Researcher: The target is the ribosomal silencing factor RsfS from Spirochaetota: MILTGGIVKTEIHEQARGCAKALSDGKGLEISIIDLTELGSWTDFFVVAGATSITHMRGLLRNLEEHAHLQGIAALRRPQLQEDDEWCLVDYGDFVVHIMSQGARQFYDLESLWHEGQIERLAE

The starting binder is a nanobody: QVKLQQSGGGLVQPGGSLRLSCAASESFGLFDIMGWYRQAPGNQRELVATINVQGYTAYADSVKGRFTISRDNAKNTVYLQMNNLEPGDTAVYYCNLTKIIRMGGLEDYWGQGTQVTVSS

The predicted pose of the binder on its target:
């Protein structure tokens, strides 16, 4: 079903917030939601979280996947996470989750690139 | 495969200016991150500046106010204007294109590198 207007955006935004909460529950660092809806492209939000280690990234991914499963939200492709990965990207279609090492997060600086005034940060 | 062709660079005295260019073989996408990175001998490659197709930018603290990144989307080209150069800016400068694509894709491309030397 395709909805138009603010109802669709609101539901997608709440799905992104739910995933952000799941990352927060796993102790994800500096969690942000970047609102991309004004771009009018293939995705509406980026959810960004930092991780302290590859083990932490795996834990965050597991928490995220468990939450998404309970909410009926399917990733478009099952992510693969290798031992030396610094950036795990999970594409849910209407929003994309980025789990990043602190080094990768500083290196790419996604929040600065997609408009500072459109960023929601989760309280710790 | 995207190809990145760099030009510019060279030797300049302290306080001088240089402009680097990087031409991509494909059009930039909405979620592409274009950027310039540098690596001095014995150091790790470090971020200098990034830009997206909308024109939003990010800069390393060490270059803010002196360097300006820009792009020409019609020419698939990214530029780095470097002013008031200092010896600490001496490095090989690399152009980078990171593409965030559907289905969880992440692609990363690098230019060949351009030497910038700031010396009296």
């Amino acid at each position: 079903m395709i909805l138009t207007g603010g109802i669709v955006k609101t539901e997608i935004h709440e799905q992104a917030r739910g995933c952000a909460k799941a990352l927060s529950d796993g102790k994800g660092l500096e969690i942000s939601i970047i609102d991309l809806t004004e771009l009018g492209s293939w995705t509406d939000f980026f959810v960004v979280a930092g991780a302290t280690s590859i083990t932490h990234m795996r834990g965050l991914l597991r928490n995220l996947e468990e939450h998404a499963h309970l909410q009926g939200i399917a990733a478009l492709r099952r992510p693969q996470l290798q031992e030396d990965d610094e950036w795990c990207l999970v594409d849910y279609g209407d929003f994309v989750v980025h789990i990043m090492s602190q080094g990768a997060r500083q290196f790419y600086d996604l929040e600065s690139l997609w408009h500072e005034g459109q960023i929601e940060r989760l309280a710790e | 495969q995207v190809k990145l062709q760099q030009s510019g660079g060279g030797l300049v005295q302290p306080g001088g200016s240089l402009r680097l260019s990087c031409a991509a073989s494909e059009s930039f996408g909405l979620f592409d991150i274009m950027g310039w990175y540098r690596q001095a001998p014995g150091n790790q490659r470090e971020l200098v500046a990034t830009i997206n197709v909308q024109g939003y930018t990010a800069y390393a603290d060490s270059v803010k106010g002196r360097f300006t990144i820009s792009r020409d989307n019609a020419k698939n080209t990214v530029y780095l204007q470097m002013n008031n150069l200092e010896p600490g800016d001496t490095a090989v400068y690399y152009c980078n294109l990171t593409k965030i694509i559907r289905m969880g894709g992440l692609e990363d491309y690098w230019g060949q590198g351009t030497q910038v030397t700031v010396s009296s």

Where do they meet?

Modeller: On a largely hydrophobic surface. With each chain numbered sequentially, not by an antibody scheme, binder Phe31 in CDR1 sits among target Leu36, Leu39, Ser41, Trp42, Thr43, Phe46 and Trp114. CDR2 lies against target Leu113, CDR3 covers target Trp87, and the framework meets target Phe107. All structures and binding effects here are computed estimates, presumably reasonable but not measured.

Researcher: Does the I33F variant hold onto the target as well as the starting design, our first reference?

Modeller: No, it is predicted to hold far less well. In CDR1, Ile33 rests on target Leu113 and Trp114, and with phenylalanine there the binder cannot be placed reliably. The ring may be too bulky for its present surroundings.

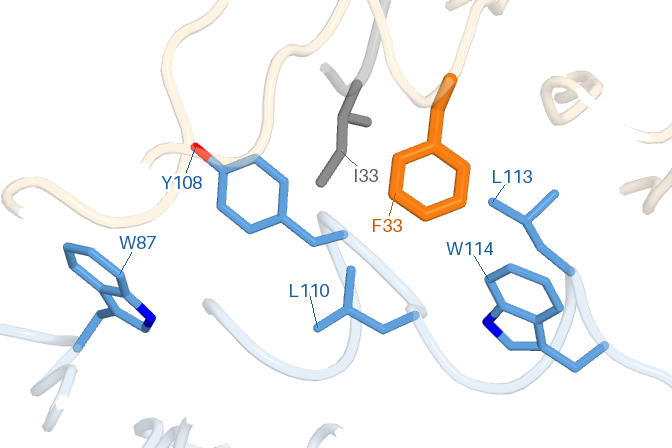
I33F, with the old side chain gray, the new one orange, and target Trp87, Tyr108, Leu110, Leu113 and Trp114 blue. Only one of the repeated predictions is pictured each time, with dashes for its possible hydrogen bonds; the text goes by what most predictions agree on, which may be fewer bonds.

Researcher: Does L30Y with L106G outperform the reference?

Modeller: No, it is predicted to underperform badly. In CDR1, Tyr30 trades leucine's contact with target Ser41 for hydrogen bonds to the backbone of target Leu39 and Gly40. In CDR3, Gly106 hardly reaches target Trp87, which leucine covered. Uncovering that ring may cost more than the bonds repay, though neither replacement is isolated.

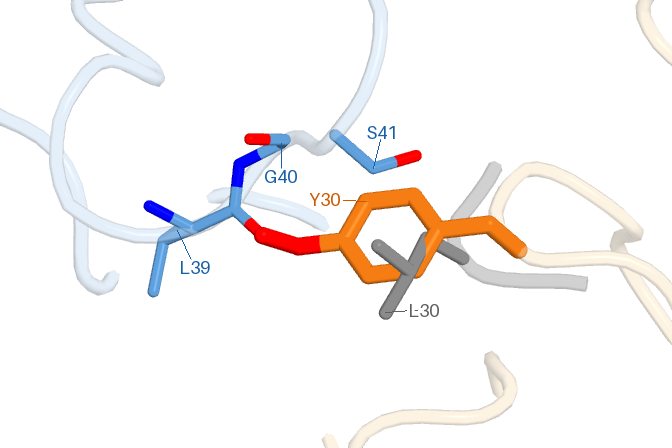
L30Y beside target Leu39, Gly40 and Ser41.

Researcher: Is R102N likely to gain or lose affinity?

Modeller: It is expected to lose affinity. Either residue at this CDR3 position lies against target Trp42, but binder Phe31 loses target Leu39, and binder Ile33 loses target Trp114. The cost may therefore be indirect, through a looser CDR1.

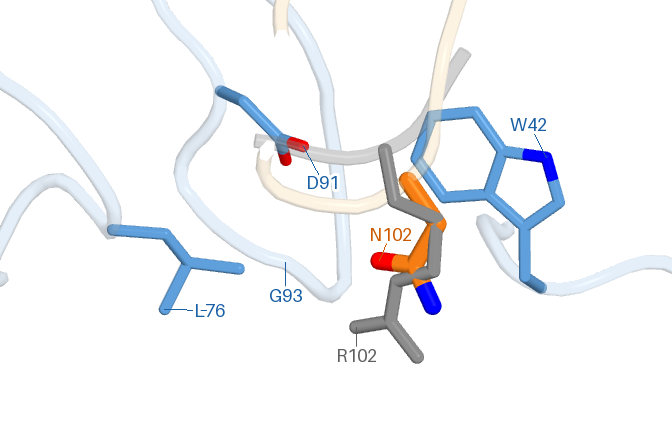
R102N with target Trp42, Leu76, Asp91 and Gly93.

Researcher: Is F31H with I51L bad news for binding?

Modeller: Yes, predicted binding suffers. Binder His31 keeps target Leu36, Trp42 and Phe46 and hydrogen-bonds to Ser41, but gives up Leu39, Thr43 and Trp114. Position 51 in CDR2 only grazes target Leu113 either way. A smaller, more polar ring plausibly suits this hydrophobic patch less, although I51L could contribute.

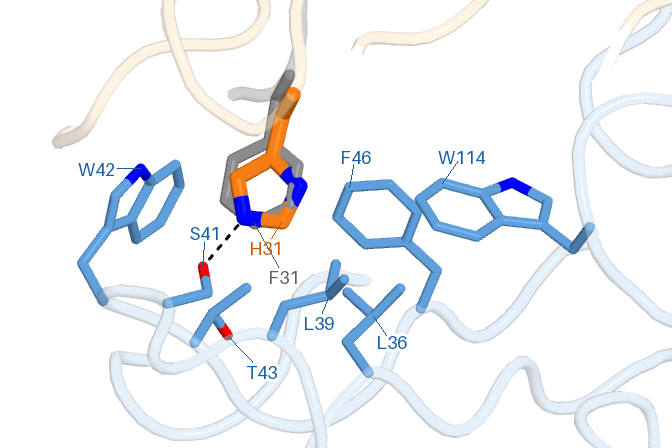
F31H among target Leu36, Ser41, Trp42, Phe46 and Trp114.

Researcher: Does T50I with L106G reduce the binder's hold?

Modeller: Yes, the modelled hold is greatly reduced. In the reference, Thr50 of CDR2 just brushes target Leu113, while binder Leu106 covers target Trp87. The variant has no dependable bound arrangement, so its contacts cannot tell us which replacement matters.

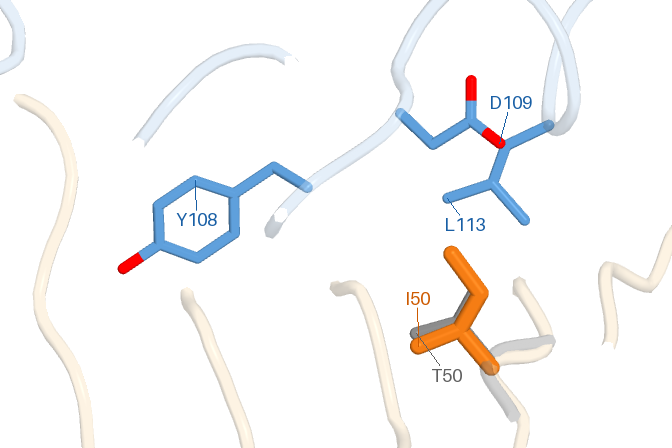
T50I near target Tyr108, Asp109 and Leu113.

Researcher: With I33Y and I100T, does the binder hold on as well as before?

Modeller: No, its predicted hold is much weaker, and its position becomes uncertain. Ile100 in CDR3 ordinarily contacts target Trp42, Phe46, Trp87 and His98. Threonine would offer those rings less hydrophobic surface, while tyrosine might crowd the space beside target Leu113 and Trp114.

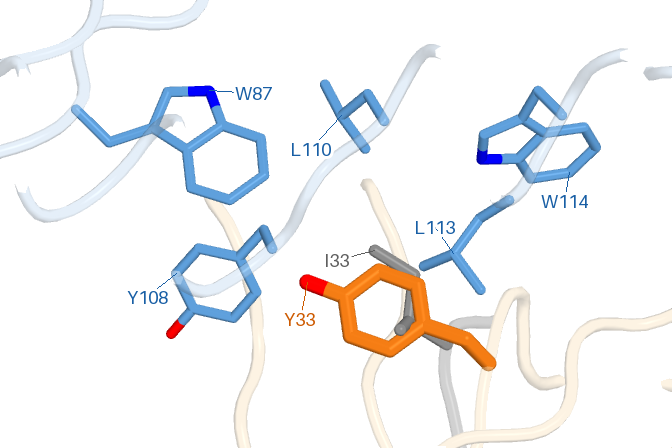
I33Y with target Trp87, Tyr108, Leu110, Leu113 and Trp114.

Researcher: Is it fair to say T50F with I101F outperforms the reference?

Modeller: No, it falls far behind in the predictions, with no trustworthy placement. Binder Thr50 scarcely meets target Leu113, and Ile101 in CDR3 scarcely meets target Trp42 and Asp91. Sparse contact need not mean there is room for a ring.

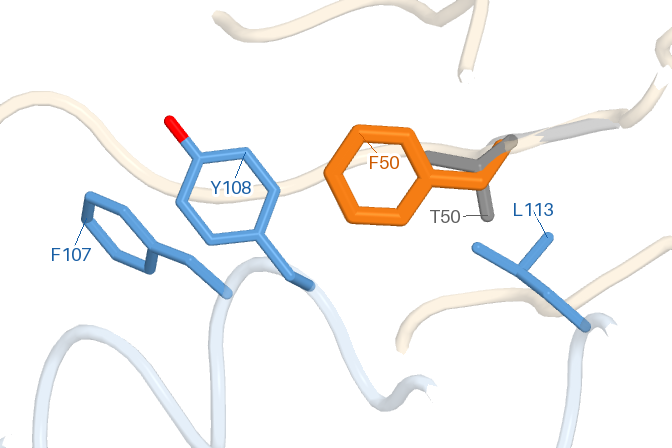
T50F near target Phe107, Tyr108 and Leu113.

Researcher: Should L30Y with L106S gain or lose affinity?

Modeller: It is expected to lose a great deal. The binder's leucines touched target Ser41 and Trp87 respectively, and no reliable complex emerges without them. Serine, like glycine, may be too short to cover target Trp87, but Tyr30 could also be responsible.

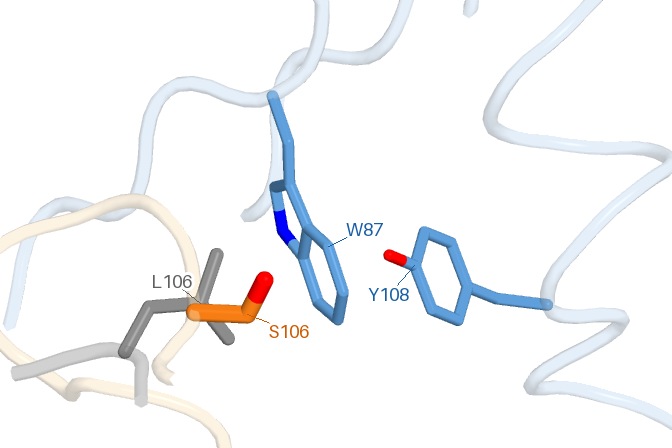
L106S, laid onto the reference pose, with target Trp87 and Tyr108.

Researcher: Is L106R bad news?

Modeller: No, good news: predicted binding rises. Binder Arg106 still lies on target Trp87, hydrogen-bonds to its backbone and reaches target Leu89. Its long carbon stem apparently does leucine's job while its tip adds polar contact. Elsewhere, binder Tyr37 bonds to the backbone of target Phe107, binder Asp108 bonds to target Tyr108, and binder Met103 meets target Arg77. This variant becomes the reference.

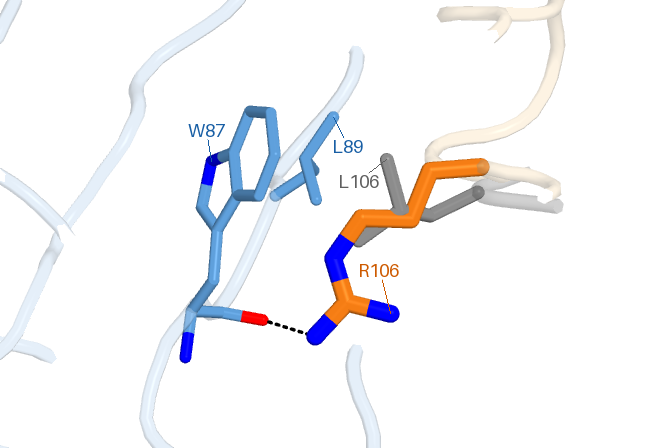
L106R beside target Trp87 and Leu89.

Researcher: Does I101L with G105Y weaken the hold?

Modeller: No, the computed hold becomes firmer, and both replacements join the reference. Binder position 101 remains marginal beside target Trp42. Where Gly105 in CDR3 barely reached target Leu89, Tyr105 lies against target Arg77, a favorable kind of pairing between ring and cation. The backbones of binder Gly104 and Leu30 gain hydrogen bonds to target Arg77 and Trp114 respectively, although binder Ile100 loses target Trp42. The credit belongs to the pair.

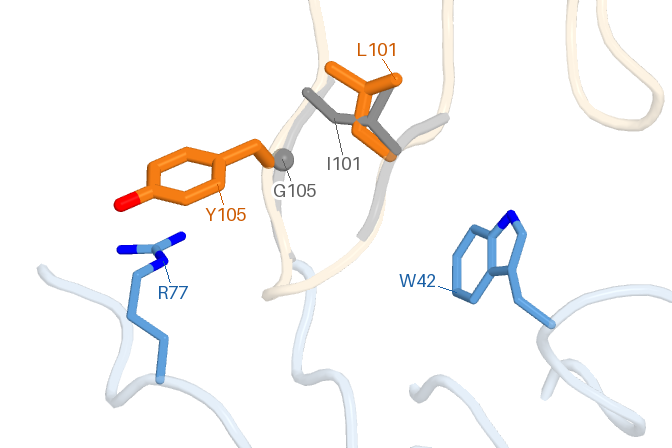
G105Y and I101L with target Trp42 and Arg77.

Researcher: Does the variant with Y56G and T57V hold on as well?

Modeller: No, it is predicted to hold far less well, and has no well-defined placement. In CDR2, Tyr56 lay against target Leu113, His115 and Glu116, hydrogen-bonding to the last, whereas binder Thr57 only skimmed target Ser112 and Leu113. Glycine removes that ring and may also loosen the loop.

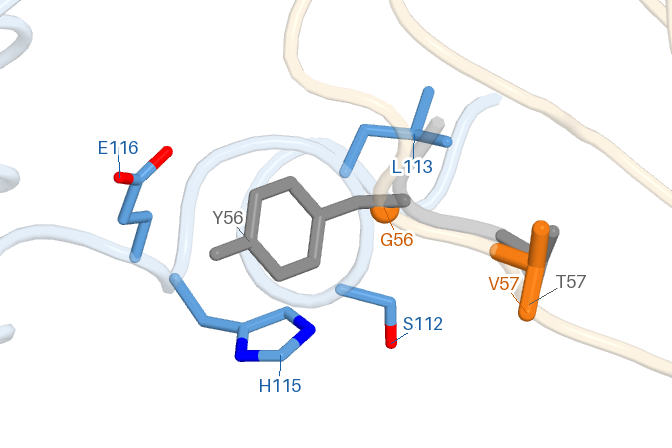
Y56G and T57V, laid onto the reference pose, with target Ser112, Leu113, His115 and Glu116.

Researcher: Does D32Y with T57Y beat the reference?

Modeller: No, predicted performance is on par, so the reference stays. Before and after, binder position 32 hardly touches target Trp114, and position 57 hardly touches target Ser112 and Leu113. Contact with target Leu39 merely passes from binder Gln54 to Leu30. Both tyrosines seem too peripheral to matter much.

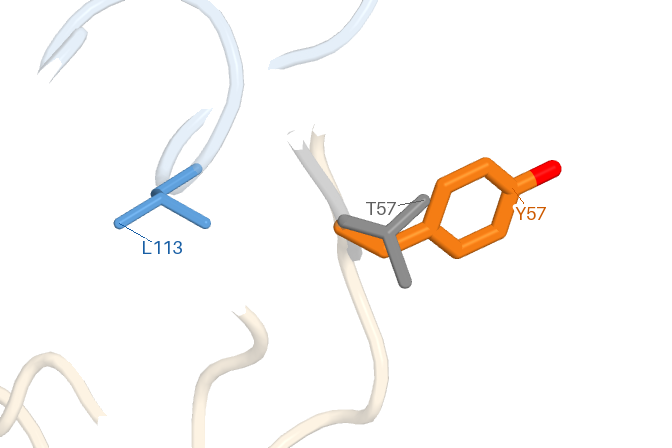
T57Y near target Leu113.

Researcher: Is F31W with Y105F likely to gain or lose affinity?

Modeller: A large loss is predicted. Binder Trp31 touches the same target residues as phenylalanine did, and binder Phe105 stays on target Arg77. Binder Arg102 even gains a salt bridge to target Asp91. The contacts do not explain this result.

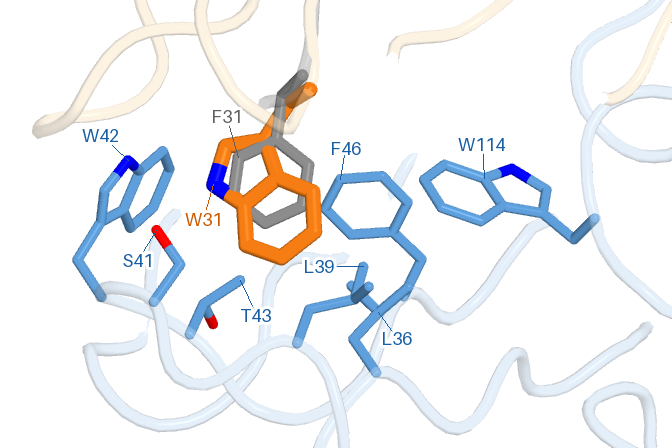
F31W among target Leu36, Leu39, Trp42, Phe46 and Trp114.

Researcher: Does F31P with Q54W spell trouble for binding?

Modeller: Yes, modelled binding suffers severely, leaving no credible bound geometry. Proline removes the ring that sat among target Trp42, Phe46 and Trp114 and constrains the CDR1 backbone. Tryptophan adds bulk where Gln54 of CDR2 met target Leu39. Either could disrupt the fit.

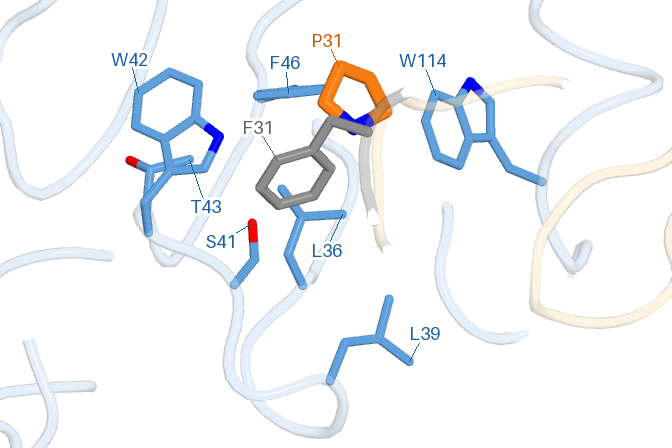
F31P with target Leu36, Leu39, Trp42, Phe46 and Trp114.

Researcher: Does I100L with R106L reduce the hold?

Modeller: Yes, the predicted hold is reduced. Binder Leu100 keeps target Phe46 and Trp87 but loses His98, while binder Leu106 keeps target Trp87 and Leu89. Binder Leu30 loses its bond to target Trp114. New polar contacts from binder Arg102, including a salt bridge to target Asp91, apparently do not compensate for altered branching at 100, the loss of arginine at 106, or both.

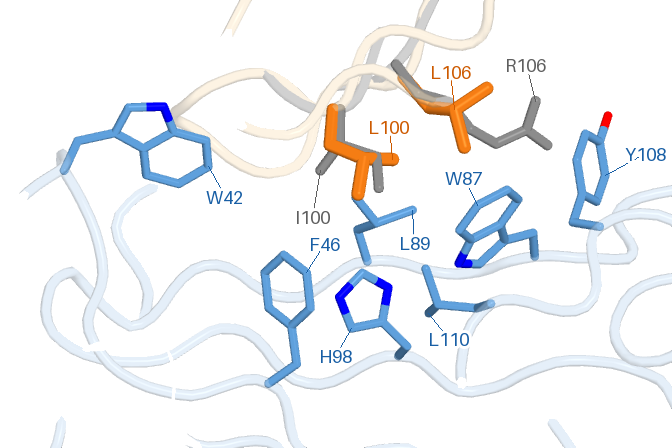
I100L and R106L with target Phe46, Trp87, Leu89, His98 and Tyr108.

Researcher: With R102D and Y105W, does the binder still hold on as well?

Modeller: No, it is expected to hold much less well. The new residues still meet target Trp42 and Arg77 respectively, but binder Leu30 and Ile33 lose interactions with target Trp114, and binder Tyr37 loses its bond to target Phe107. Aspartate might be repelled by nearby target Asp91, though the larger ring could also shift the fit.

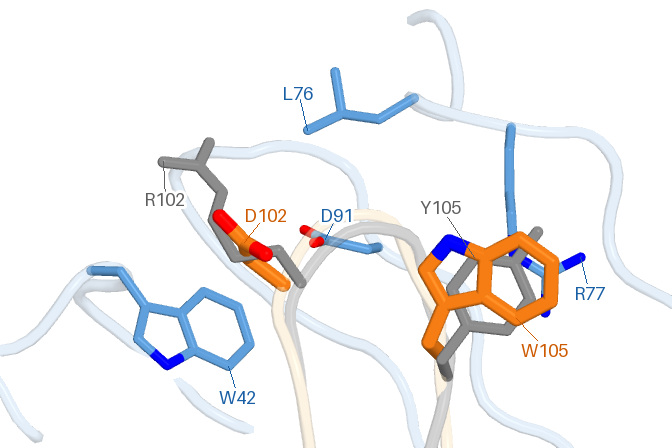
R102D and Y105W with target Trp42, Leu76, Arg77 and Asp91.

Researcher: Does F31L with I33F outperform the reference?

Modeller: Yes, it is predicted to bind better, and becomes the reference. Binder Leu31 retains only target Ser41, Trp42 and Phe46. Binder Phe33 keeps target Leu113 and exchanges Trp114 for Tyr108 and Leu110, and binder Arg106 gains a hydrogen bond to target Tyr108. I33F alone fared far worse in the starting design, so shrinking position 31 may let the ring fit. The intervening CDR3 replacements could matter too.

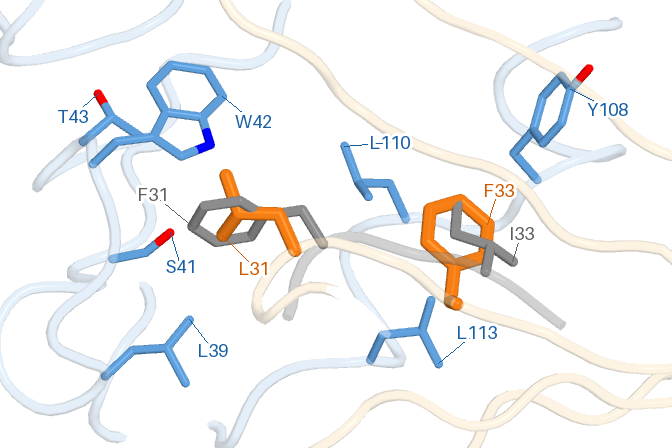
F31L and I33F with target Ser41, Trp42, Tyr108, Leu110 and Leu113.

Researcher: Which design is best overall?

Modeller: The one carrying F31L, I33F, I101L, G105Y and L106R, which has a confidently modelled interface and is predicted to bind far better than the start: QVKLQQSGGGLVQPGGSLRLSCAASESFGLLDFMGWYRQAPGNQRELVATINVQGYTAYADSVKGRFTISRDNAKNTVYLQMNNLEPGDTAVYYCNLTKILRMGYREDYWGQGTQVTVSS

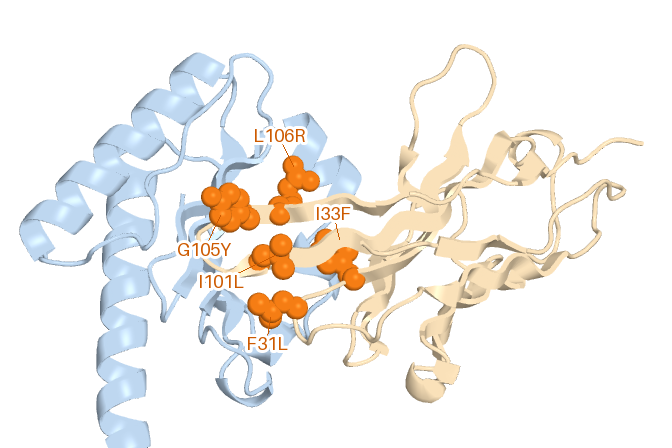
The final complex, with the target pale blue, the binder pale orange and side chains that differ from the start as orange spheres.

Researcher: What does this target want from a binder?

Modeller: The predictions favor hydrophobic side chains of compatible size in CDR1: Leu31 against target Trp42 and Phe46, paired with Phe33 against target Tyr108, Leu110 and Leu113. In CDR2 they favor keeping aromatic Tyr56 over target Leu113 and His115, with framework Tyr37 on target Phe107. In CDR3 they favor branched, nonpolar Ile100 among target Phe46, Trp87 and His98, Arg102 on target Trp42, Tyr105 on target Arg77, and Arg106, with its long stem and polar tip, across target Trp87 and Leu89.

They disfavor asparagine at binder position 102 and a ring at 33 while Phe31 remains. With less certainty, because the replacements came in pairs, they also argue against histidine, tryptophan or proline at 31, tyrosine at 30, bulk at 50, glycine at 56, threonine or leucine at 100, aspartate at 102 and very small residues at 106. Extra hydrogen bonds or salt bridges do not by themselves ensure better predicted binding.